An arginine stood out among the leucines and phenylalanines of the binding site on the target, a bacterial DUF7768 domain-containing protein.

Target sequence: MKKIFICSRYAGDVTRNVTVAERLCRKAVERGFSPFAPHLLFTRFLDDEKASEREIGISCGLIFMKSCDEVWAYIGDGVSSGMRREMDHALNLGKTVIEIEEF

Starting minibinder, 86 residues: SEEEALYKAAKLTVEQLPKLLPAMKEALRDQAKLFKEQGLFPEQFKAFAELMEDGLKDLYEVAGMEDKADPFIKEFREIVKEVANE

In silico complex, binder last:
Amino acid sequence: MKKIFICSRYAGDVTRNVTVAERLCRKAVERGFSPFAPHLLFTRFLDDEKASEREIGISCGLIFMKSCDEVWAYIGDGVSSGMRREMDHALNLGKTVIEIEEF
Amino acid sequence: SEEEALYKAAKLTVEQLPKLLPAMKEALRDQAKLFKEQGLFPEQFKAFAELMEDGLKDLYEVAGMEDKADPFIKEFREIVKEVANE
């Protein structure tokens, strides 16, 4: 089963950003893939508004990315600094990054 | 550098992992519930749990603590089994 790293915004309009991430996860499932959305998972026990905990969450996401087959990046609401790190890390790992502007 | 940042975060995370097990079990319960509601259980839950296990092993490796990983990974697998059977 292909594993998809879900890269999208979290900070700011968290309610919208969570909805967008969930829609991306649904799209991956509809294609028979397994989505992994670190900003929906790690934020359950890390406070994204605390800089040290945000850094831990992003860094863990980057480490977990090694086990994903490709990255889906929703750029339609802009690319945050956290998303930039994830997209750059994916390229450094040789992972395909699929940029999605709308859905 | 990014390598130094990843090492520091991995080391801090690995040192806290035993204390985080109850929170991780609760997160797995929430994910299993969502997958069941969406008709994605057990296949998607298994894939999610496998990705989680591989990521935890990678955390230990990045932290330079792979020799301490086995006891924790065994506990994680037990939690996954418990949640899957709920």
């Amino acid at each position: 089963m292909k594993k998809i790293f879900i890269c999208s915004r979290y900070a700011g309009d968290v309610t919208r950003n969570v909805t967008v991430a969930e829609r991306l996860c649904r799209k991956a499932v509809e294609r028979g893939f397994s989505p992994f959305a670190p900003h929906l998972l790690f934020t359950r026990f890390l406070d994204d508004e605390k800089a040290s905990e945000r850094e831990i969450g992003i860094s863990c996401g980057l480490i977990f990315m090694k086990s994903c087959d490709e990255v889906w990046a929703y750029i339609g609401d802009g690319v945050s600094s956290g998303m930039r790190r994830e997209m750059d890390h994916a390229l450094n790992l040789g992972k395909t990054v699929i940029e999605i502007e709308e859905f | 550098s990014e390598e130094e940042a990843l090492y520091k975060a991995a080391k801090l995370t690995v040192e806290q992992l035993p204390k985080l097990l109850p929170a991780m079990k609760e997160a797995l319960r929430d994910q299993a519930k969502l997958f069941k509601e969406q008709g994605l259980f057990p296949e998607q839950f298994k894939a999610f749990a496998e990705l989680m296990e591989d990521g935890l092993k990678d955390l230990y490796e990045v932290a330079g603590m792979e020799d301490k990983a086995d006891p924790f990974i065994k506990e994680f697998r037990e939690i996954v089994k418990e949640v899957a059977n709920e």

The binder laid two helices and their connecting loop across this site, pairing its Asp30 with that arginine, target Arg44. Each round was compared with the parent sequence, meaning the best design up to that point. All structures were modeled, so every effect on binding is a prediction rather than a measurement.

With Leu20 to Gln in binder helix 1, predicted binding came out far stronger than for the starting sequence. The leucine had no lasting partner, whereas the glutamine lay against target Phe45. Farther along, binder Gln31 gained a hydrogen bond to the backbone of target Pro35, and binder Leu34 met target Val29, so the benefit may have come from how the whole helix settled. This variant became the parent sequence.

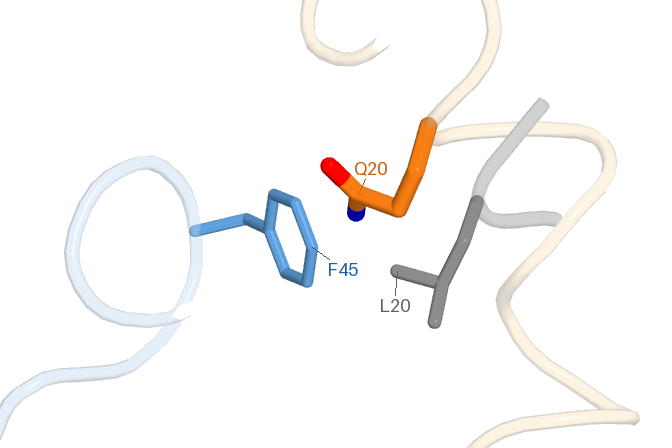
Leu20 to Gln beside target Phe45, with the old side chain gray, the new one orange and the target's residues blue. Dashes in these pictures mark polar contacts in a single prediction; some don't hold up in repeat predictions, and the text doesn't count them.

In the Glu43 to Asn variant, altered in helix 2, the binder's modeled hold was far weaker. Both side chains only grazed target Met1, which explained little, although the Gln31 hydrogen bond and the Leu34 contact with target Val29 disappeared from the binder. The swap was dropped.

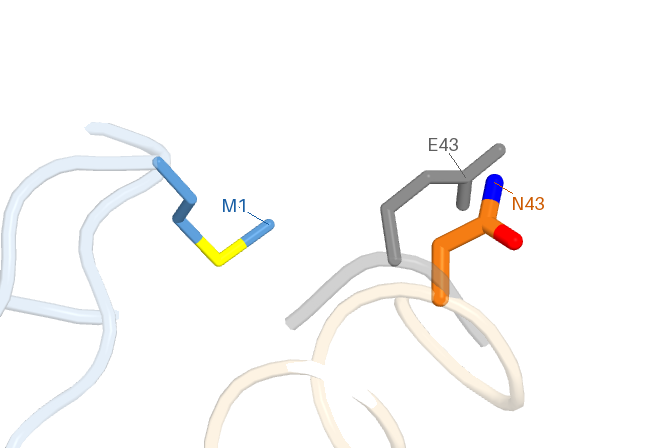
Glu43 to Asn, shown with target Met1.

When introduced together, Phe35 to Arg in helix 1 and Leu40 to Phe in the loop impaired predicted binding. Binder Phe35 had covered target Val29, Ser34 and Pro35, while arginine scarcely reached the proline. The new Phe40 found target Val29, where leucine had made no steady contact. Trading a ring for a charge on this largely nonpolar patch was a plausible cost, but the swaps were not separated. Neither was kept.

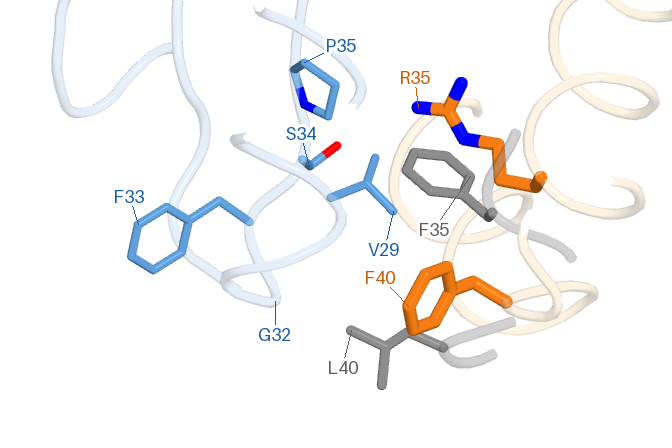
Phe35 to Arg and Leu40 to Phe, with target Val29, Ser34 and Pro35.

With Leu6 to Ile in helix 1 and Leu51 to Phe in helix 2, computed binding was weaker than for the parent sequence. Isoleucine, which branches nearer the backbone, kept target Ile63 but lost Ser59 and Leu62. Phenylalanine retained target Lys3, Phe36 and Cys68 and added Phe64 and Ser67. Despite that wider reach, either swap could have been responsible, and both were discarded.

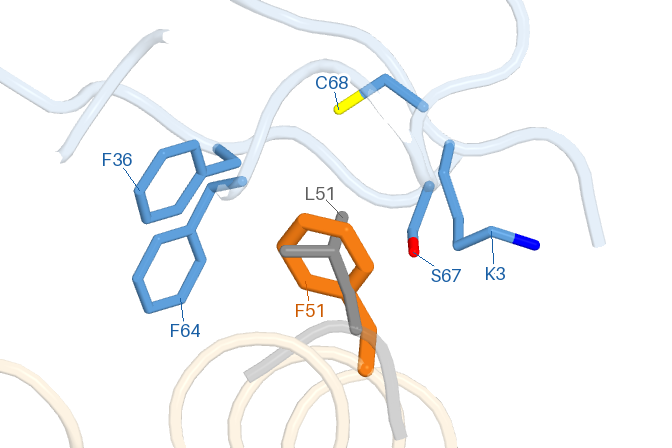
Leu51 to Phe among target Lys3, Phe36, Phe64, Ser67 and Cys68.

In the variant combining Ala27 to Asp and Glu43 to Phe, the predicted hold was far weaker. On helix 1, aspartate preserved alanine's contact with target Arg44 and added a salt bridge, while phenylalanine, like glutamate, merely brushed target Met1. Binder Gln31 again lost its hydrogen bond. A new charge pair was thus no guarantee of improvement, and the parent sequence stayed.

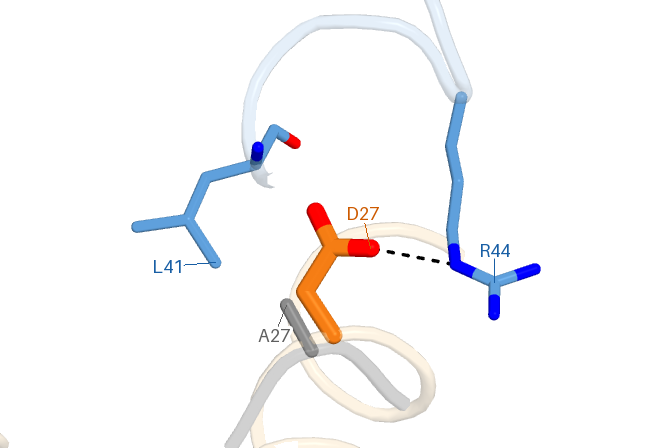
Ala27 to Asp near target Leu41 and Arg44.

When introduced into helix 2, Gly55 to Ser sharply impaired modeled binding. Glycine had lightly touched target Ile63, Phe64 and Ser67, and serine pressed against Phe64. Even a small polar side chain may have been too much where the helix passed so close to a hydrophobic surface. Glycine was retained.

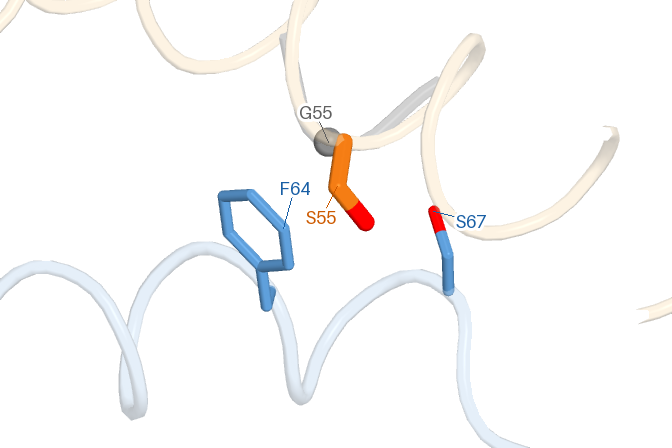
Gly55 to Ser, with target Phe64 and Ser67.

With Ala9 to Met and Gln31 to Leu, both in helix 1, predicted binding came out far weaker. Methionine extended alanine's contact with target Ile56 to Glu55 and Ser59. Leucine, lacking a side-chain amide, could not replace glutamine's hydrogen bond to the backbone of target Pro35 and found no stable partner. Either the lost bond or the added bulk might have mattered, and the pair was set aside.

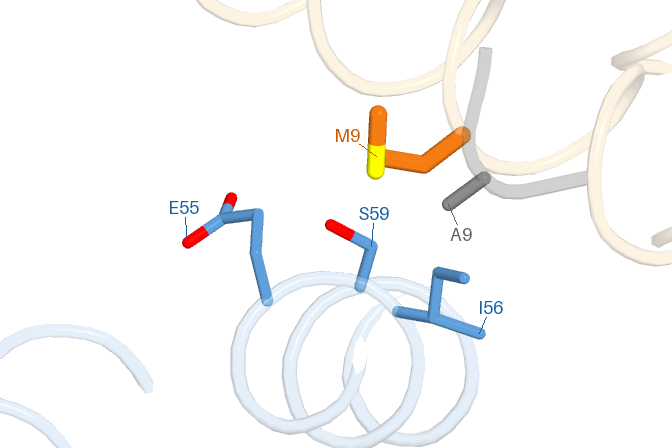
Ala9 to Met beside target Glu55, Ile56 and Ser59.

In the Phe48 to Gln variant, the computed hold was weaker. This helix 2 position kept its backbone hydrogen bond to target Ser34, but exchanged packing against target Phe36 and Leu41 for a hydrogen bond to the backbone of Pro35. The polar bond apparently did not repay the loss of aromatic packing, and phenylalanine stayed.

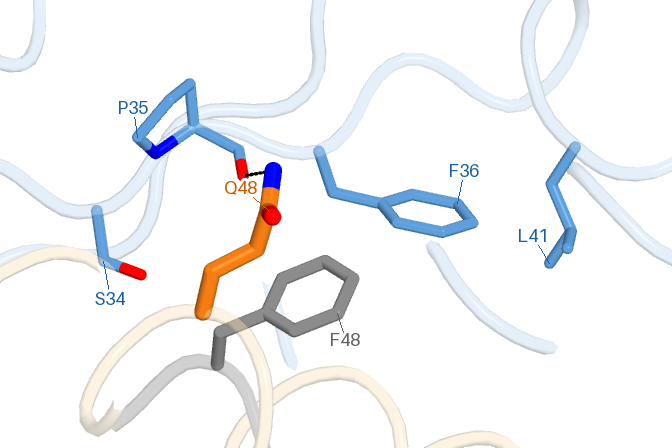
Phe48 to Gln among target Ser34, Pro35, Phe36 and Leu41.

When introduced into helix 1, Thr13 to Ala and Gln38 to Gly improved predicted binding. Threonine had rested on target Cys60 and glutamine on target Val29, and their smaller replacements only skimmed those residues. Binder Met52 regained target Leu41, while some other hydrophobic contacts lapsed. Trimming may have let the helices sit more comfortably, though the contacts gave no clear explanation. Both swaps entered the parent sequence.

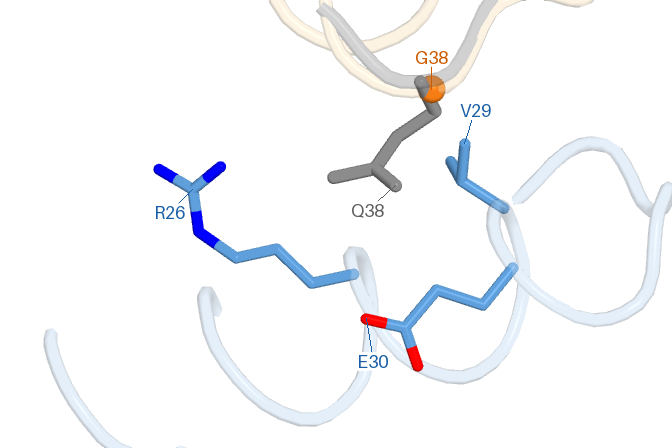
Gln38 to Gly near target Arg26, Val29 and Glu30.

With Leu12 to Glu in helix 1, modeled binding was about equal to that of the parent sequence. Both residues leaned on target Ile56, suggesting that glutamate's methylene groups could stand in for leucine here. The swap was not adopted.

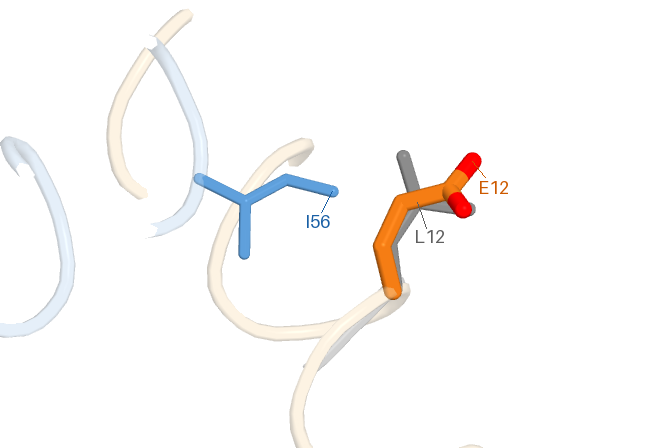
Leu12 to Glu beside target Ile56.

In the Gln20 to Leu variant, the predicted hold was essentially unchanged. This reversed the first round's swap, yet leucine now reached target Phe45 just as glutamine did. The earlier advantage therefore seemed to depend on the surrounding sequence more than on the amide itself. Glutamine remained.

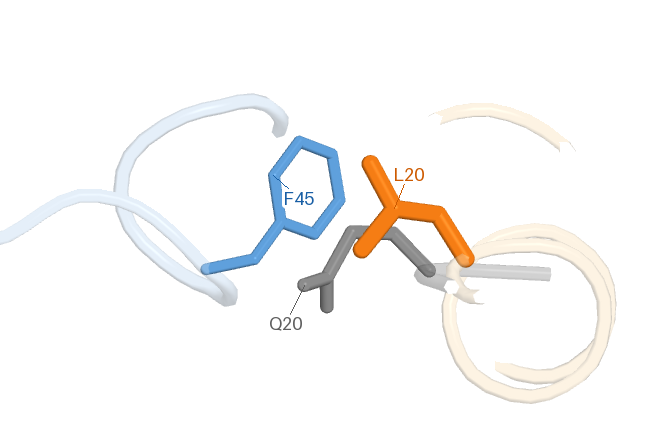
Gln20 to Leu, shown with target Phe45.

When introduced into helix 1, Asp30 to Ile had little effect on computed binding. The salt bridge to target Arg44 gave way to a glancing contact. Such bridges often contribute little because water also stabilizes the separated charges, which may have applied here. The parent sequence stood.

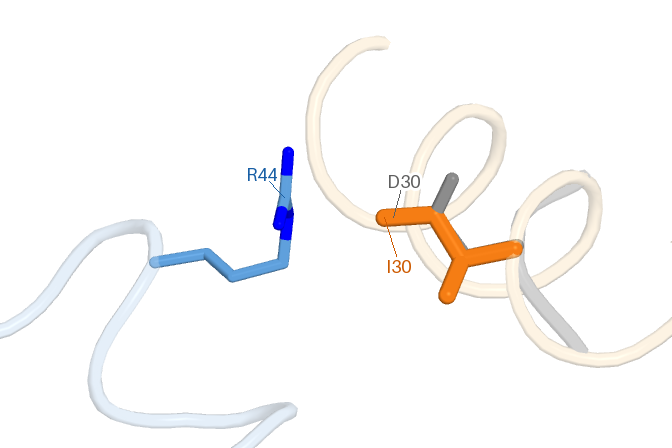
Asp30 to Ile beside target Arg44.

With Leu17 to Lys in helix 1 and Leu59 to Phe in helix 2, predicted binding came out far weaker. Lysine lost leucine's faint touch on target Phe45. Phenylalanine added target Phe64 to the existing contacts with Cys60 and Ile63, but binder Met52 came away from target Phe36 and Leu41. The ring may have disturbed nearby packing, or the charge may have suited its surroundings poorly. Neither swap was kept.

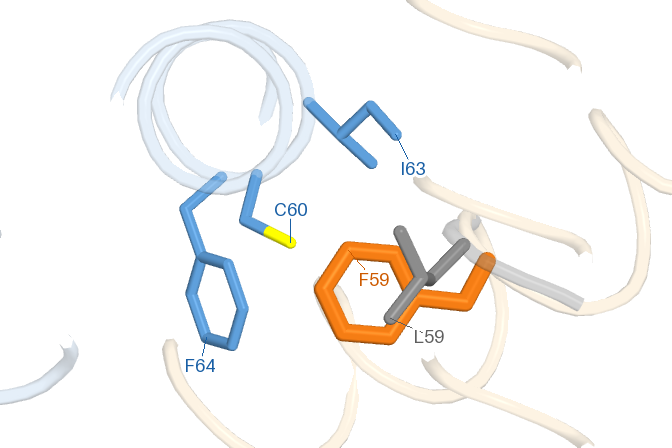
Leu59 to Phe among target Cys60, Ile63 and Phe64.

In the Glu37 to Gln variant, the modeled hold was about the same. A salt bridge from helix 1 to target Arg26 became a hydrogen bond, so a neutral polar partner appeared sufficient. Glutamate stayed in the parent sequence.

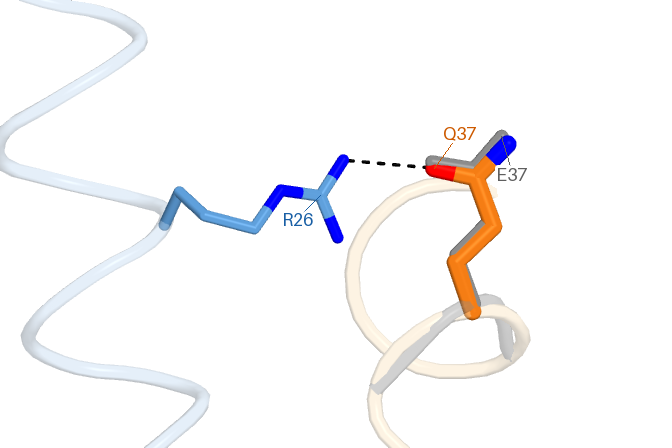
Glu37 to Gln beside target Arg26.

When introduced together, Gln16 to Ile in helix 1 and Gln44 to Gly in helix 2 improved predicted binding. Isoleucine put a hydrophobic side chain against target Phe45, where glutamine had made no lasting contact, and binder Leu17 joined it. Glycine surrendered packing on target Met1, Gly32 and Phe33 and hydrogen bonds to the backbone of Val29 and Phe33, but kept its own backbone bond to target Ser34. Better cover of Phe45 may have outweighed those losses, although neither swap was tested alone. Both were carried forward.

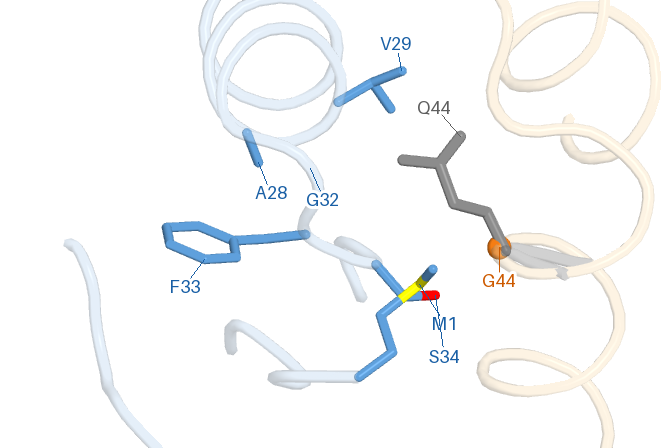
Gln44 to Gly near target Met1, Val29, Gly32, Phe33 and Ser34.

With Asp30 to Ala, computed binding roughly matched the new parent sequence. Alanine lost the salt bridge and hardly reached target Arg44, echoing isoleucine and again suggesting that the bridge was dispensable. The swap was not taken up.

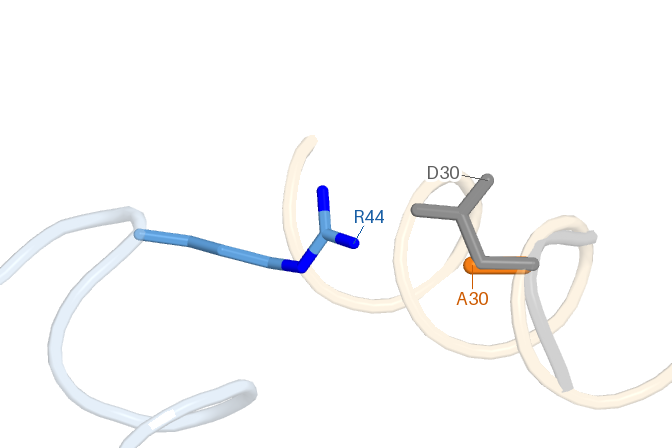
Asp30 to Ala, shown with target Arg44.

In the Glu2 to Asn variant, the predicted hold was much the same. The shorter side chain lost glutamate's hydrogen bond to target His89, a contact at the tip of helix 1 that probably contributed little. Glutamate was retained.

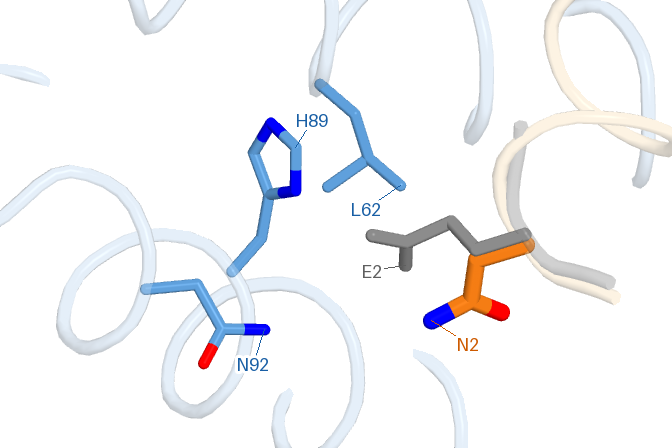
Glu2 to Asn near target Leu62, His89 and Asn92.

When introduced into helix 2, Glu43 to Met had no appreciable effect on modeled binding and was not kept. Methionine grazed target Met1 as glutamate had. A negative charge thus seemed unnecessary in this parent sequence, leaving the earlier asparagine result unexplained.

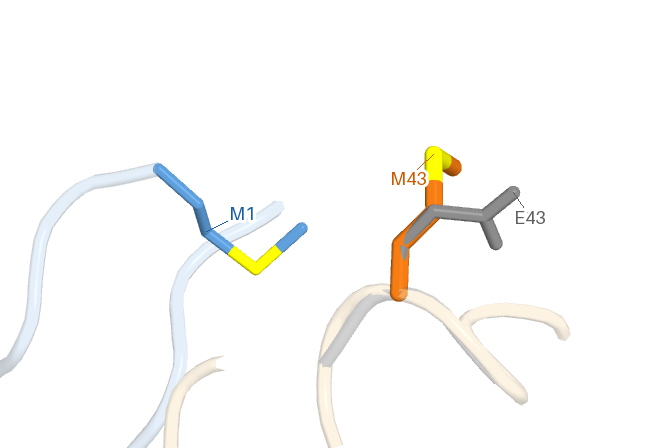
Glu43 to Met beside target Met1.

The best design overall carried Thr13 to Ala, Gln16 to Ile, Leu20 to Gln, Gln38 to Gly and Gln44 to Gly. It ranked far above the start in predicted binding, and its interface was modeled with confidence.

Final sequence: SEEEALYKAAKLAVEILPKQLPAMKEALRDQAKLFKEGGLFPEGFKAFAELMEDGLKDLYEVAGMEDKADPFIKEFREIVKEVANE

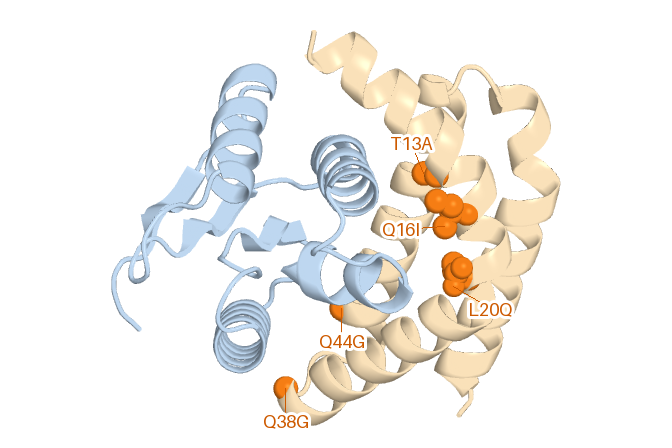
The whole final complex, with the target pale blue, the binder pale orange and side chains that differ from the start as orange spheres.

Against this target, the predictions favored a mainly hydrophobic face supported by hydrogen bonds involving the backbone. On binder helix 1, that meant Ile16, Leu17 and glutamine or leucine at position 20 around target Phe45, Leu34 and Phe35 over target Val29 and Pro35, and an amide at position 31 for that proline's backbone. On helix 2, it meant an aromatic ring at position 48 against target Phe36, backbone bonds from positions 44 and 48 to target Ser34, and aliphatic side chains such as Leu51, Met52 and Leu59 across target Phe36, Ile63 and Phe64.

The predictions also favored glycine at binder position 55 and, within paired swaps, small residues at 13, 38 and 44, while the charges at 2, 30 and 37 were individually optional. They argued against serine at 55, glutamine at 48 and asparagine at 43. Less certainly, because these swaps came in pairs, they discouraged positive charges at 17 and 35 and extra bulk at 9, 51 and 59.